# Mutating an antibody Fv against a Bradyrhizobium DUF6894 protein

The target is a DUF6894 domain-containing protein from Bradyrhizobium erythrophlei, or possibly a single domain of it.

Target sequence: MQKFFFDMKDGVPLRDSVGLEFKTNADAIAHCKVLAQHFRDESLRDDQDLEISVVNALGREIHRQFVHRE

Starting heavy and light variable domains: VH: EVQLVESGGGLVQPGGSLRLSCAASGFELIYYTIHWVRQAPGKGLEWVAYIYAYFGDISYADSVKGRFTISADTSKNTAYLQMNSLRAEDTAVYYCARSYGGRPSHRFFAYWGQGTLVTVSS VL: DIQMTQSPSSLSASVGDRVTITCRASQSISSRLAWYQQKPGKAPKLLIYSASTLQSGVPSRFSGSGSGTDFTLTISSLQPEDFATYYCQQYYSNLYTFGQGTKVEIK

A model of the two together, with the target as the first chain:
Amino acid sequence: MQKFFFDMKDGVPLRDSVGLEFKTNADAIAHCKVLAQHFRDESLRDDQDLEISVVNALGREIHRQFVHRE
Amino acid sequence: EVQLVESGGGLVQPGGSLRLSCAASGFELIYYTIHWVRQAPGKGLEWVAYIYAYFGDISYADSVKGRFTISADTSKNTAYLQMNSLRAEDTAVYYCARSYGGRPSHRFFAYWGQGTLVTVSS
Amino acid sequence: DIQMTQSPSSLSASVGDRVTITCRASQSISSRLAWYQQKPGKAPKLLIYSASTLQSGVPSRFSGSGSGTDFTLTISSLQPEDFATYYCQQYYSNLYTFGQGTKVEIK
């Protein structure tokens, strides 16, 4: 089990200080995609792009995803 | 239908403790920020604390830091406010409120409970 | 901390009047400002979010404007049911502060 952090930026950055545990990077990235879908489903007309960064326990960003990028 | 029901208010002496509950229904609590907002008799609204259980993201107003602890039990879909070292100035109606969504730009208080009264008096 | 200052603290107005309430933030909050209405003995009710977006089910006589530090709630034609206290609230930071409130009394 490794700890991963899901930092968000929605015009204002929000650091994940707690994190979640997954066996692999791939599992953490899959979770990020599920989380992004939850936010996509809750869209409002004037939403800015939401950025989610998956960061490992060493502080390395292993994935970055935008919810409403087009 | 989204509902929030506060409970656990009552009369307590200064220095005492009390635990408030916010039972949520109609949504999964973990995907939203849950807030406690209080209102002293005849006064305005004062934000107290929030929890975003999905990330364990927690924040407190300076007036309650070190004395109050917010938590959530996602299996019971319930948030809690543990209040210790209570003072007369903590006397208020305590509301539970839910954000529209979990993302930072959605954290306005779309839903409110009915409130529960806490009285701190000798 | 971001301090929110409302003006006026109270006002009296007649049915049909245009009512304006202002809210000033101690630093820029972009448009992350909400307005709430509270009647005696009741929980607050969301009126406006994102400074100017009307919540579903709120009458169109309510409107909001502003960005940055200066914000306004307007009731275009005051109705008897609008007798209440109104609060602004910022959600720019994770310390979600309210203005002190504006009590609107029907004259």

The site spans a strand and loop from Met8 to Val18, a helix bearing His31, Leu35, His38 and Phe39, and a loop running on through Glu42 and Leu44. Binder residues are labelled heavy or light, and all others are the target's. Numbering is sequential along each chain, not by an antibody scheme. Structures and binding effects alike are computed, not measured, and could be mistaken.

Initially, heavy Tyr31 and Tyr54 lie against the helix, and heavy Phe55 against Met8 and Asp16. In CDR-H3, heavy Arg103 forms salt bridges with Asp10 and Asp47, while heavy Pro104 and Ser105 also engage Asp10. Each trial mutates the best design so far, the parent.

## Heavy His106 to Ala

When you put heavy His106 to Ala into the binder, predicted affinity falls sharply. This CDR-H3 histidine only grazes Leu44, yet the mutant has no reliable placement on the target. So small a contact hardly explains the loss.

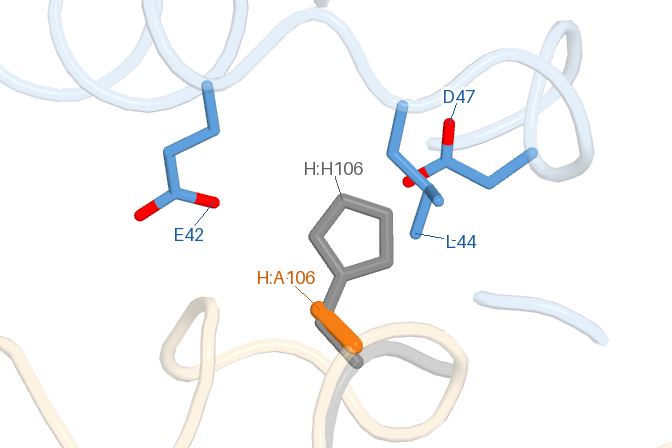
Heavy His106 to Ala near Glu42, Leu44 and Asp47, with the old side chain gray, the new one orange and target residues blue. Dashes in these pictures mark polar contacts in a single prediction; the text follows the consensus of the predictions, so the two can differ.

## Heavy Phe108 to Arg

With heavy Phe108 changed to Arg, binding would probably be severely compromised. The phenylalanine makes no persistent target contact here, but the mutant fails to dock convincingly. Perhaps the ring supports the base of CDR-H3 in a way a charged chain cannot.

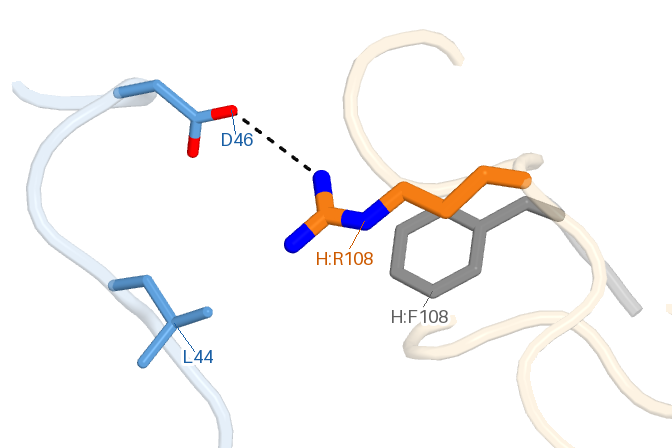
Heavy Phe108 to Arg, with Leu44 and Asp46.

## Heavy Tyr100 to Arg, heavy Gly102 to Ala, light Tyr92 to Trp

Against the parent, this triple variant loses on predicted affinity. Heavy Arg100 keeps the tyrosine's packing on Leu44 and adds a hydrogen bond to the Glu42 backbone. Heavy Ala102 brushes Phe39, where glycine also brushed Met8, and light Trp92 in CDR-L3 newly reaches Val12. The added contacts leave the loss unexplained, and no single mutation can be blamed.

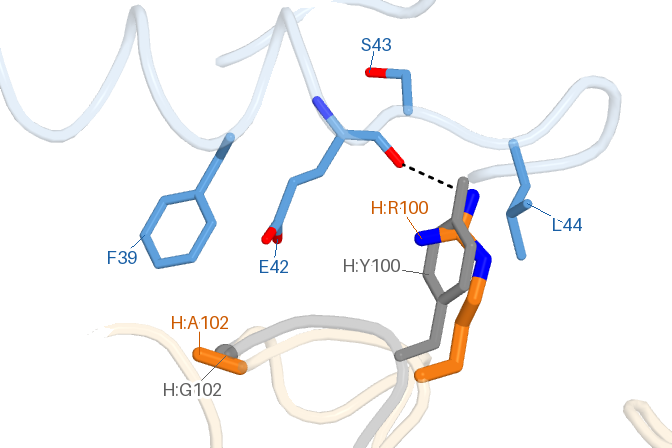
Heavy Tyr100 to Arg and Gly102 to Ala, with Phe39, Glu42, Ser43 and Leu44.

## Heavy Gly102 to Trp

Built from the parent, the heavy Gly102 to Trp variant is modelled as much the weaker binder. Glycine sits just within reach of Met8 and Phe39; with tryptophan, no credible complex emerges. The loop may need glycine's small size or backbone freedom.

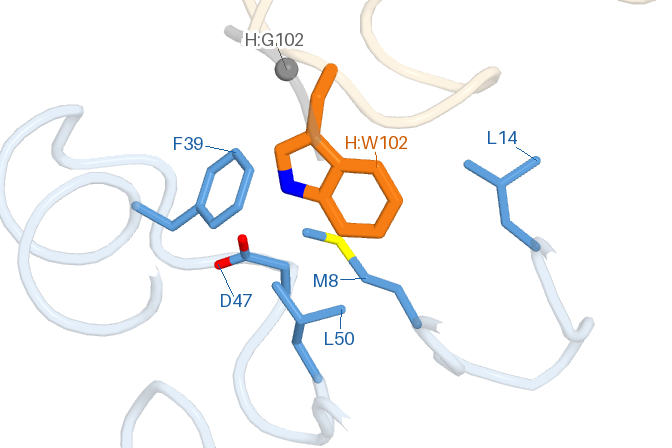
Heavy Gly102 to Trp among Met8, Leu14, Phe39, Asp47 and Leu50.

## Heavy Tyr52 to His

Put heavy Tyr52 to His into CDR-H2 and predicted affinity drops. The tyrosine's glancing contacts with Met8 and Phe39 disappear, and the smaller, more polar ring may suit that hydrophobic surface less well. Gains elsewhere do not compensate: the heavy Gly102 backbone bonds to Glu42, heavy His106 meets Asp47, and light Tyr49 meets Leu44.

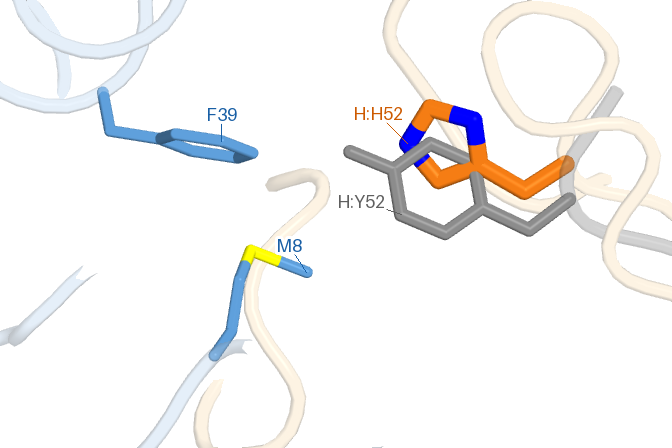
Heavy Tyr52 to His, with Met8 and Phe39.

## Light Tyr96 to Pro

If light Tyr96 became Pro, binding would probably improve. Neither residue holds a contact with the target, so the effect looks indirect, perhaps through proline reshaping CDR-L3 beside the heavy loops. Heavy Tyr31 stops packing on His38, while the heavy Gly102 bond to Glu42 and light Tyr49 packing on Leu44 appear. Both also appeared with heavy His52, so they alone do not account for the gain. This variant becomes the parent.

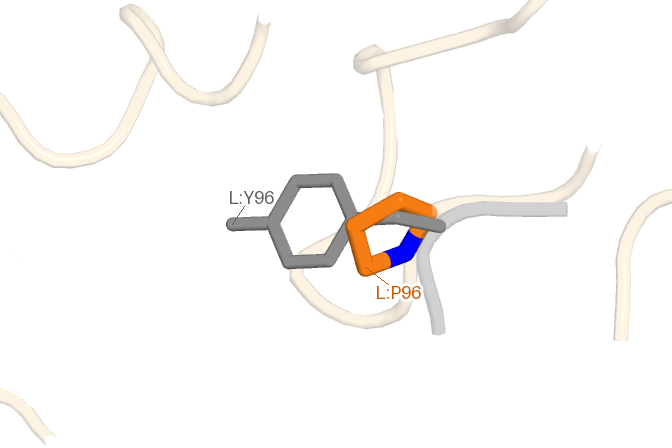
Light Tyr96 to Pro, with the old binder laid onto the new pose and no target residue close enough to draw.

## Heavy Tyr100 to Pro, light Arg32 to Gln, light Tyr92 to Leu

This combination loses heavily to the parent on predicted affinity. In the parent, heavy Tyr100 rests on Leu44, light Arg32 bonds to the Asp10 backbone and packs on Gln48, and light Tyr92 skims Gly11 and Val12. The mutant's position is too uncertain to read. Proline could distort CDR-H3, and glutamine gives up charge and reach, but these effects cannot be separated.

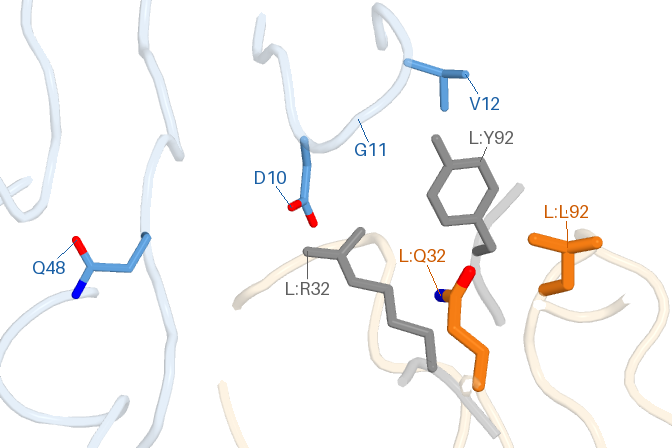
Light Arg32 to Gln and Tyr92 to Leu, with Asp10, Gly11, Val12 and Gln48.

## Heavy Tyr100 to Pro, His106 to Tyr, Arg107 to Met

This CDR-H3 variant is expected to be far weaker than the parent. It replaces the ring on Leu44 at heavy 100, a histidine that now packs on Leu44 and hydrogen-bonds to Asp47, and an arginine skirting Val12 and Leu14. No dependable binding mode results. Heavy Pro100 is shared with the previous trial, making it a suspect without isolating it.

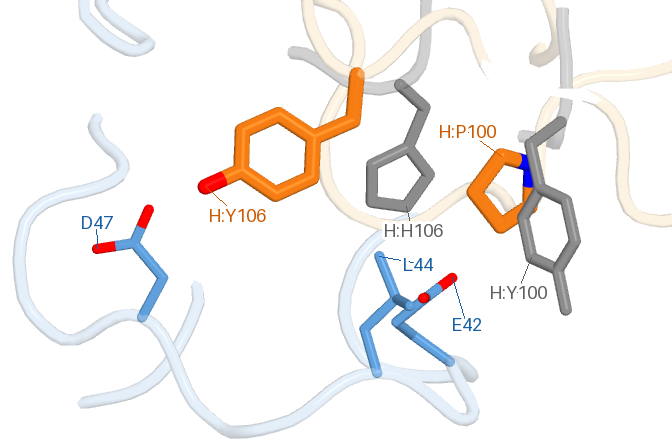
Heavy His106 to Tyr and Tyr100 to Pro, with Glu42, Leu44 and Asp47.

## Heavy His106 to Ala, alongside light Pro96

When you put heavy His106 to Ala into this parent, predicted affinity falls. Alanine gives up the Leu44 and Asp47 contacts and merely brushes Glu42. Heavy Arg103 loses its packing on Phe39 and Asp47, though heavy Tyr31 returns to His38. In this setting, the histidine may help hold the loop against the target.

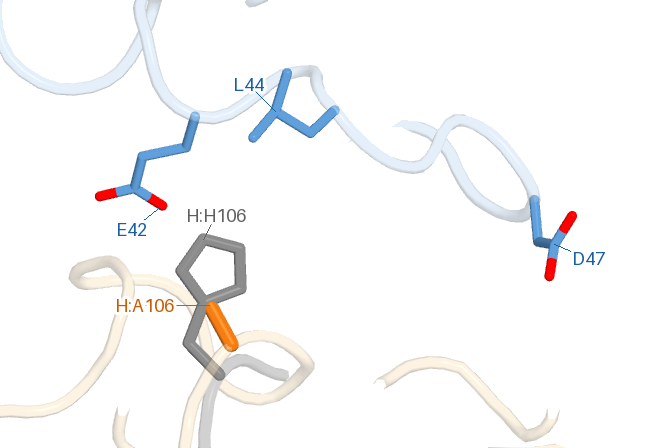
Heavy His106 to Ala, with Glu42, Leu44 and Asp47.

## Heavy Tyr54 to His, Gly56 to Arg, Tyr100 to Ile

With these mutations, binding would probably be badly impaired. In the parent, heavy Tyr54 lies loosely by Val18, Leu20 and His31, the heavy Gly56 backbone bonds to Ser17, and heavy Tyr100 covers Leu44. The mutant finds no trustworthy fit. Arginine might disturb the CDR-H2 turn at Ser17, but either companion mutation could be responsible.

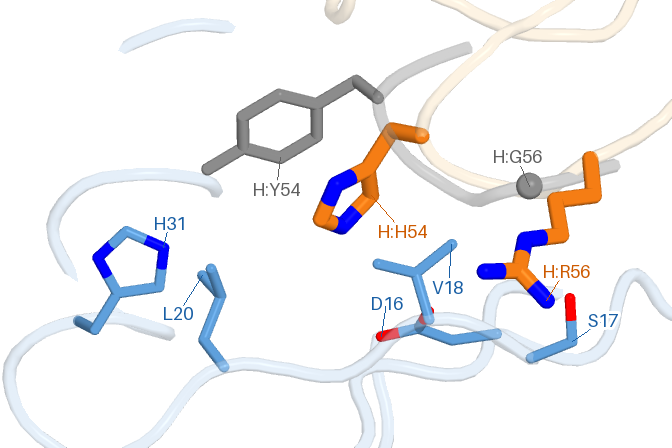
Heavy Tyr54 to His and Gly56 to Arg, with Asp16, Ser17, Val18, Leu20 and His31.

## Heavy Ser99 to Asn

Against the parent, heavy Ser99 to Asn loses by a wide margin on predicted affinity. Neither side chain steadily touches the target. However, heavy Arg103 loses its Asp47 salt bridge and its packing on Asp47 and Phe39, settling on Asp10, while heavy Tyr31 regains His38. A larger residue at the foot of CDR-H3 may displace its tip.

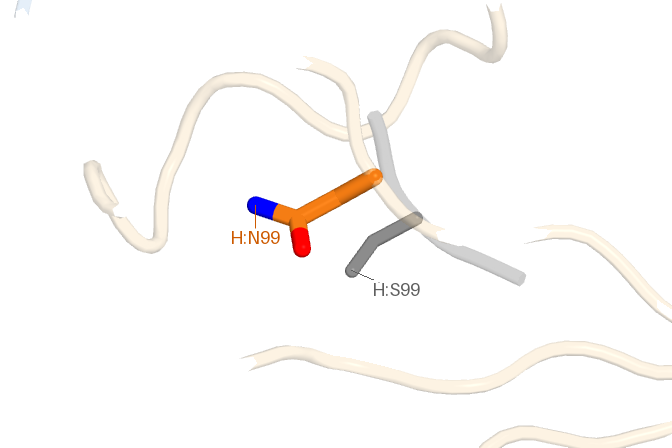
Heavy Ser99 to Asn, with no target residue close enough to draw.

## Heavy Thr33 to Tyr, Tyr54 to Lys, His106 to Ala

Built from the parent, this variant is modelled as the stronger binder. Heavy Tyr33 in CDR-H1 packs on Leu14, where threonine had no lasting contact. Heavy Lys54 trades the tyrosine's loose contacts for packing on Leu35, presumably through its aliphatic stem. Heavy Ala106 lets go of Asp47 and only grazes Leu44.

Heavy Arg103 gives up its Asp10 salt bridge and its packing on Phe39 and Asp47, but bonds to the Phe39 backbone. Heavy Ser105 gains Val12, and heavy Tyr31 regains His38. Since Ala106 alone was unfavorable twice, the new hydrophobic packing may offset it or change what the loop needs. All three mutations carry forward into the new parent.

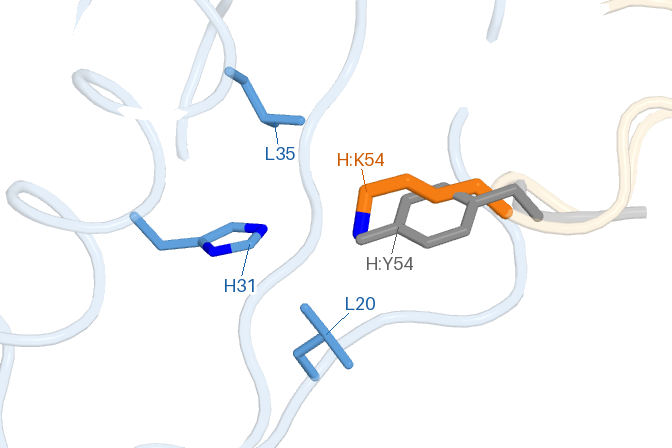
Heavy Tyr54 to Lys, with Leu20, His31 and Leu35.

## Light Thr53 to Ser

Put light Thr53 to Ser into CDR-L2 and predicted affinity roughly holds. Threonine packs on and hydrogen-bonds to Arg45; serine does neither, and heavy Arg103 loses its Phe39 backbone bond. These contacts seem to contribute little here. The parent keeps threonine.

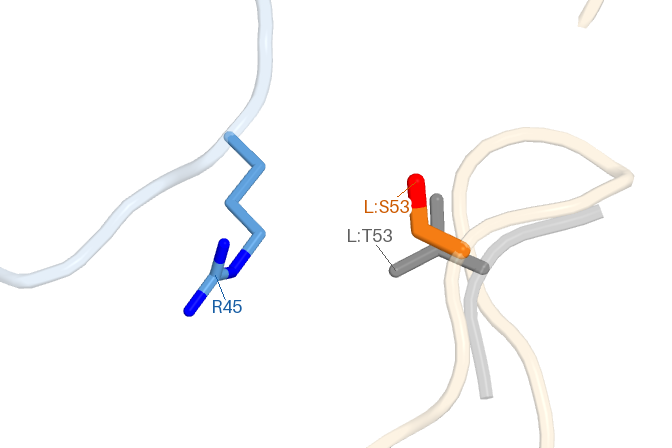
Light Thr53 to Ser beside Arg45.

## Heavy Tyr32 to Asn, Lys54 to Tyr, Phe108 to Trp

If these mutations were made, binding would probably suffer. Heavy Asn32 keeps a faint contact with Glu42 but not His38. Heavy Tyr54 retains Leu35 and bonds to His31, while heavy Trp108 loses the packing on Leu44 that phenylalanine now makes. Heavy Tyr31 gains Leu35 and Phe39, but heavy Tyr33 leaves Leu14 and heavy Arg103 loses its Phe39 bond. The lost leucine contacts may matter, though this does not show that lysine beats tyrosine at heavy 54.

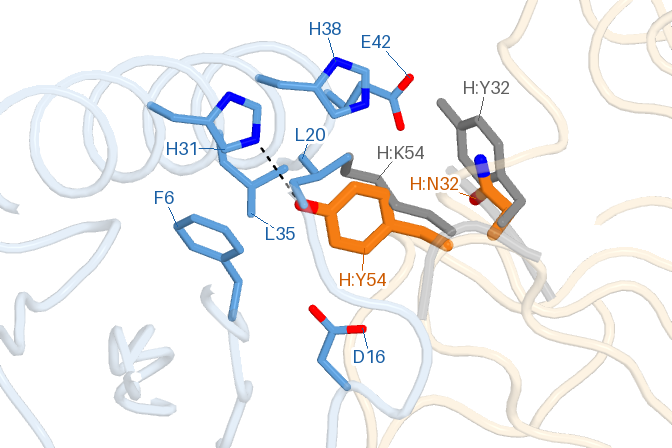
Heavy Lys54 to Tyr and Tyr32 to Asn, with target residues including His31, Leu35, His38 and Glu42.

## Heavy Gly102 to Ser, heavy Ser105 to Gln, light Tyr92 to Phe

Against the parent, this set loses badly on predicted affinity. Heavy Ser102 keeps the backbone bond to Glu42 and adds bonds to His38 and Glu42. Heavy Gln105 stays on Asp10 with altered hydrogen bonding but loses Val12, and light Phe92 skims Val12 as tyrosine did.

Light Arg32 gains a salt bridge to Asp10, and heavy Arg103 packs on Phe39. But heavy Pro104 leaves Asp10 and Val12 for Leu50, and heavy Lys54 leaves Leu35. The larger side chains may unseat the loop, at a cost the new polar bonds cannot repay.

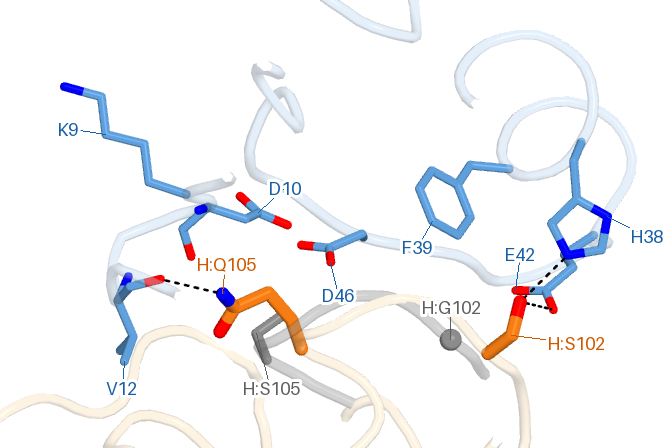
Heavy Ser105 to Gln and Gly102 to Ser, with target residues including Asp10, Val12, His38 and Glu42.

## Heavy Phe55 to Tyr

The heavy Phe55 to Tyr variant is expected to be weaker than its parent. The ring still packs on Met8, Leu14 and Asp16, the backbone still bonds to Ser17, and the hydroxyl reaches the Phe6 backbone. Heavy Arg103 regains its Asp10 salt bridge but loses its Phe39 bond, and heavy Tyr33 leaves Leu14. Accommodating the hydroxyl may nudge the neighboring packing out of place.

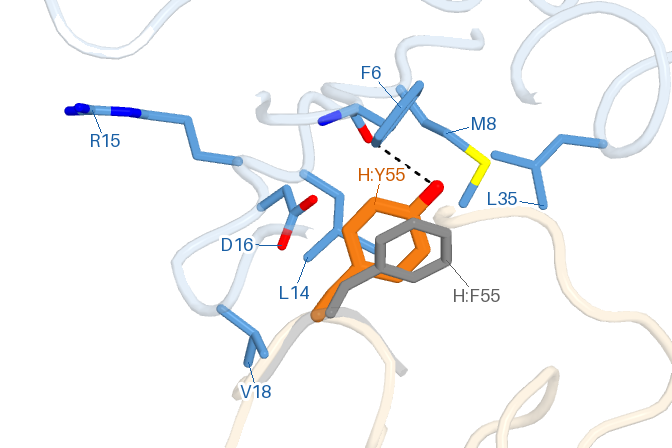
Heavy Phe55 to Tyr, with target residues including Phe6, Met8, Leu14 and Asp16.

## The resulting design and what the target wants

The best design carries light Tyr96 to Pro with heavy Thr33 to Tyr, Tyr54 to Lys and His106 to Ala. It is predicted to bind far better than the start, with moderate confidence in the modelled interface.

Final sequences: VH: EVQLVESGGGLVQPGGSLRLSCAASGFELIYYYIHWVRQAPGKGLEWVAYIYAKFGDISYADSVKGRFTISADTSKNTAYLQMNSLRAEDTAVYYCARSYGGRPSARFFAYWGQGTLVTVSS VL: DIQMTQSPSSLSASVGDRVTITCRASQSISSRLAWYQQKPGKAPKLLIYSASTLQSGVPSRFSGSGSGTDFTLTISSLQPEDFATYYCQQYYSNLPTFGQGTKVEIK

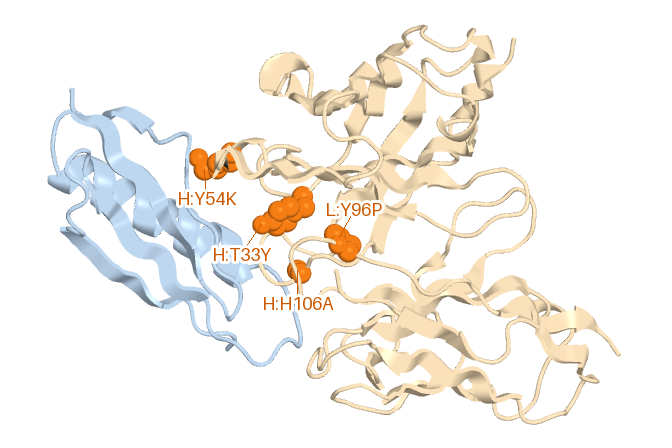
The whole final complex, target pale blue and binder pale orange, with side chains that differ from the start as orange spheres.

The predictions favor hydrophobic cover over Met8 and Leu14, with phenylalanine at heavy 55 and proline at heavy 104, joined on Leu14 by tyrosines at heavy 33 and 52. Heavy Tyr100 and Phe108 supply rings for Leu44, while heavy Tyr31 and Lys54 meet the helix at His38 and Leu35. The polar anchors lean on backbone atoms: heavy Phe55 and Gly56 to Ser17, heavy Gly102 to Glu42, heavy Ser105 to Asp10, and heavy Arg103 to Phe39, although that arginine sits near the like-charged Arg69.

Away from direct contact, the predictions favor proline at light 96 and serine at heavy 99. They disfavor enlarging heavy Gly102, placing arginine at heavy 108, adding a hydroxyl at heavy 55, or introducing heavy Ala106 alone. Every replacement of heavy Tyr100 also fared worse, though always alongside other mutations. Above all, they caution against adding hydrogen bonds or salt bridges at the expense of existing packing.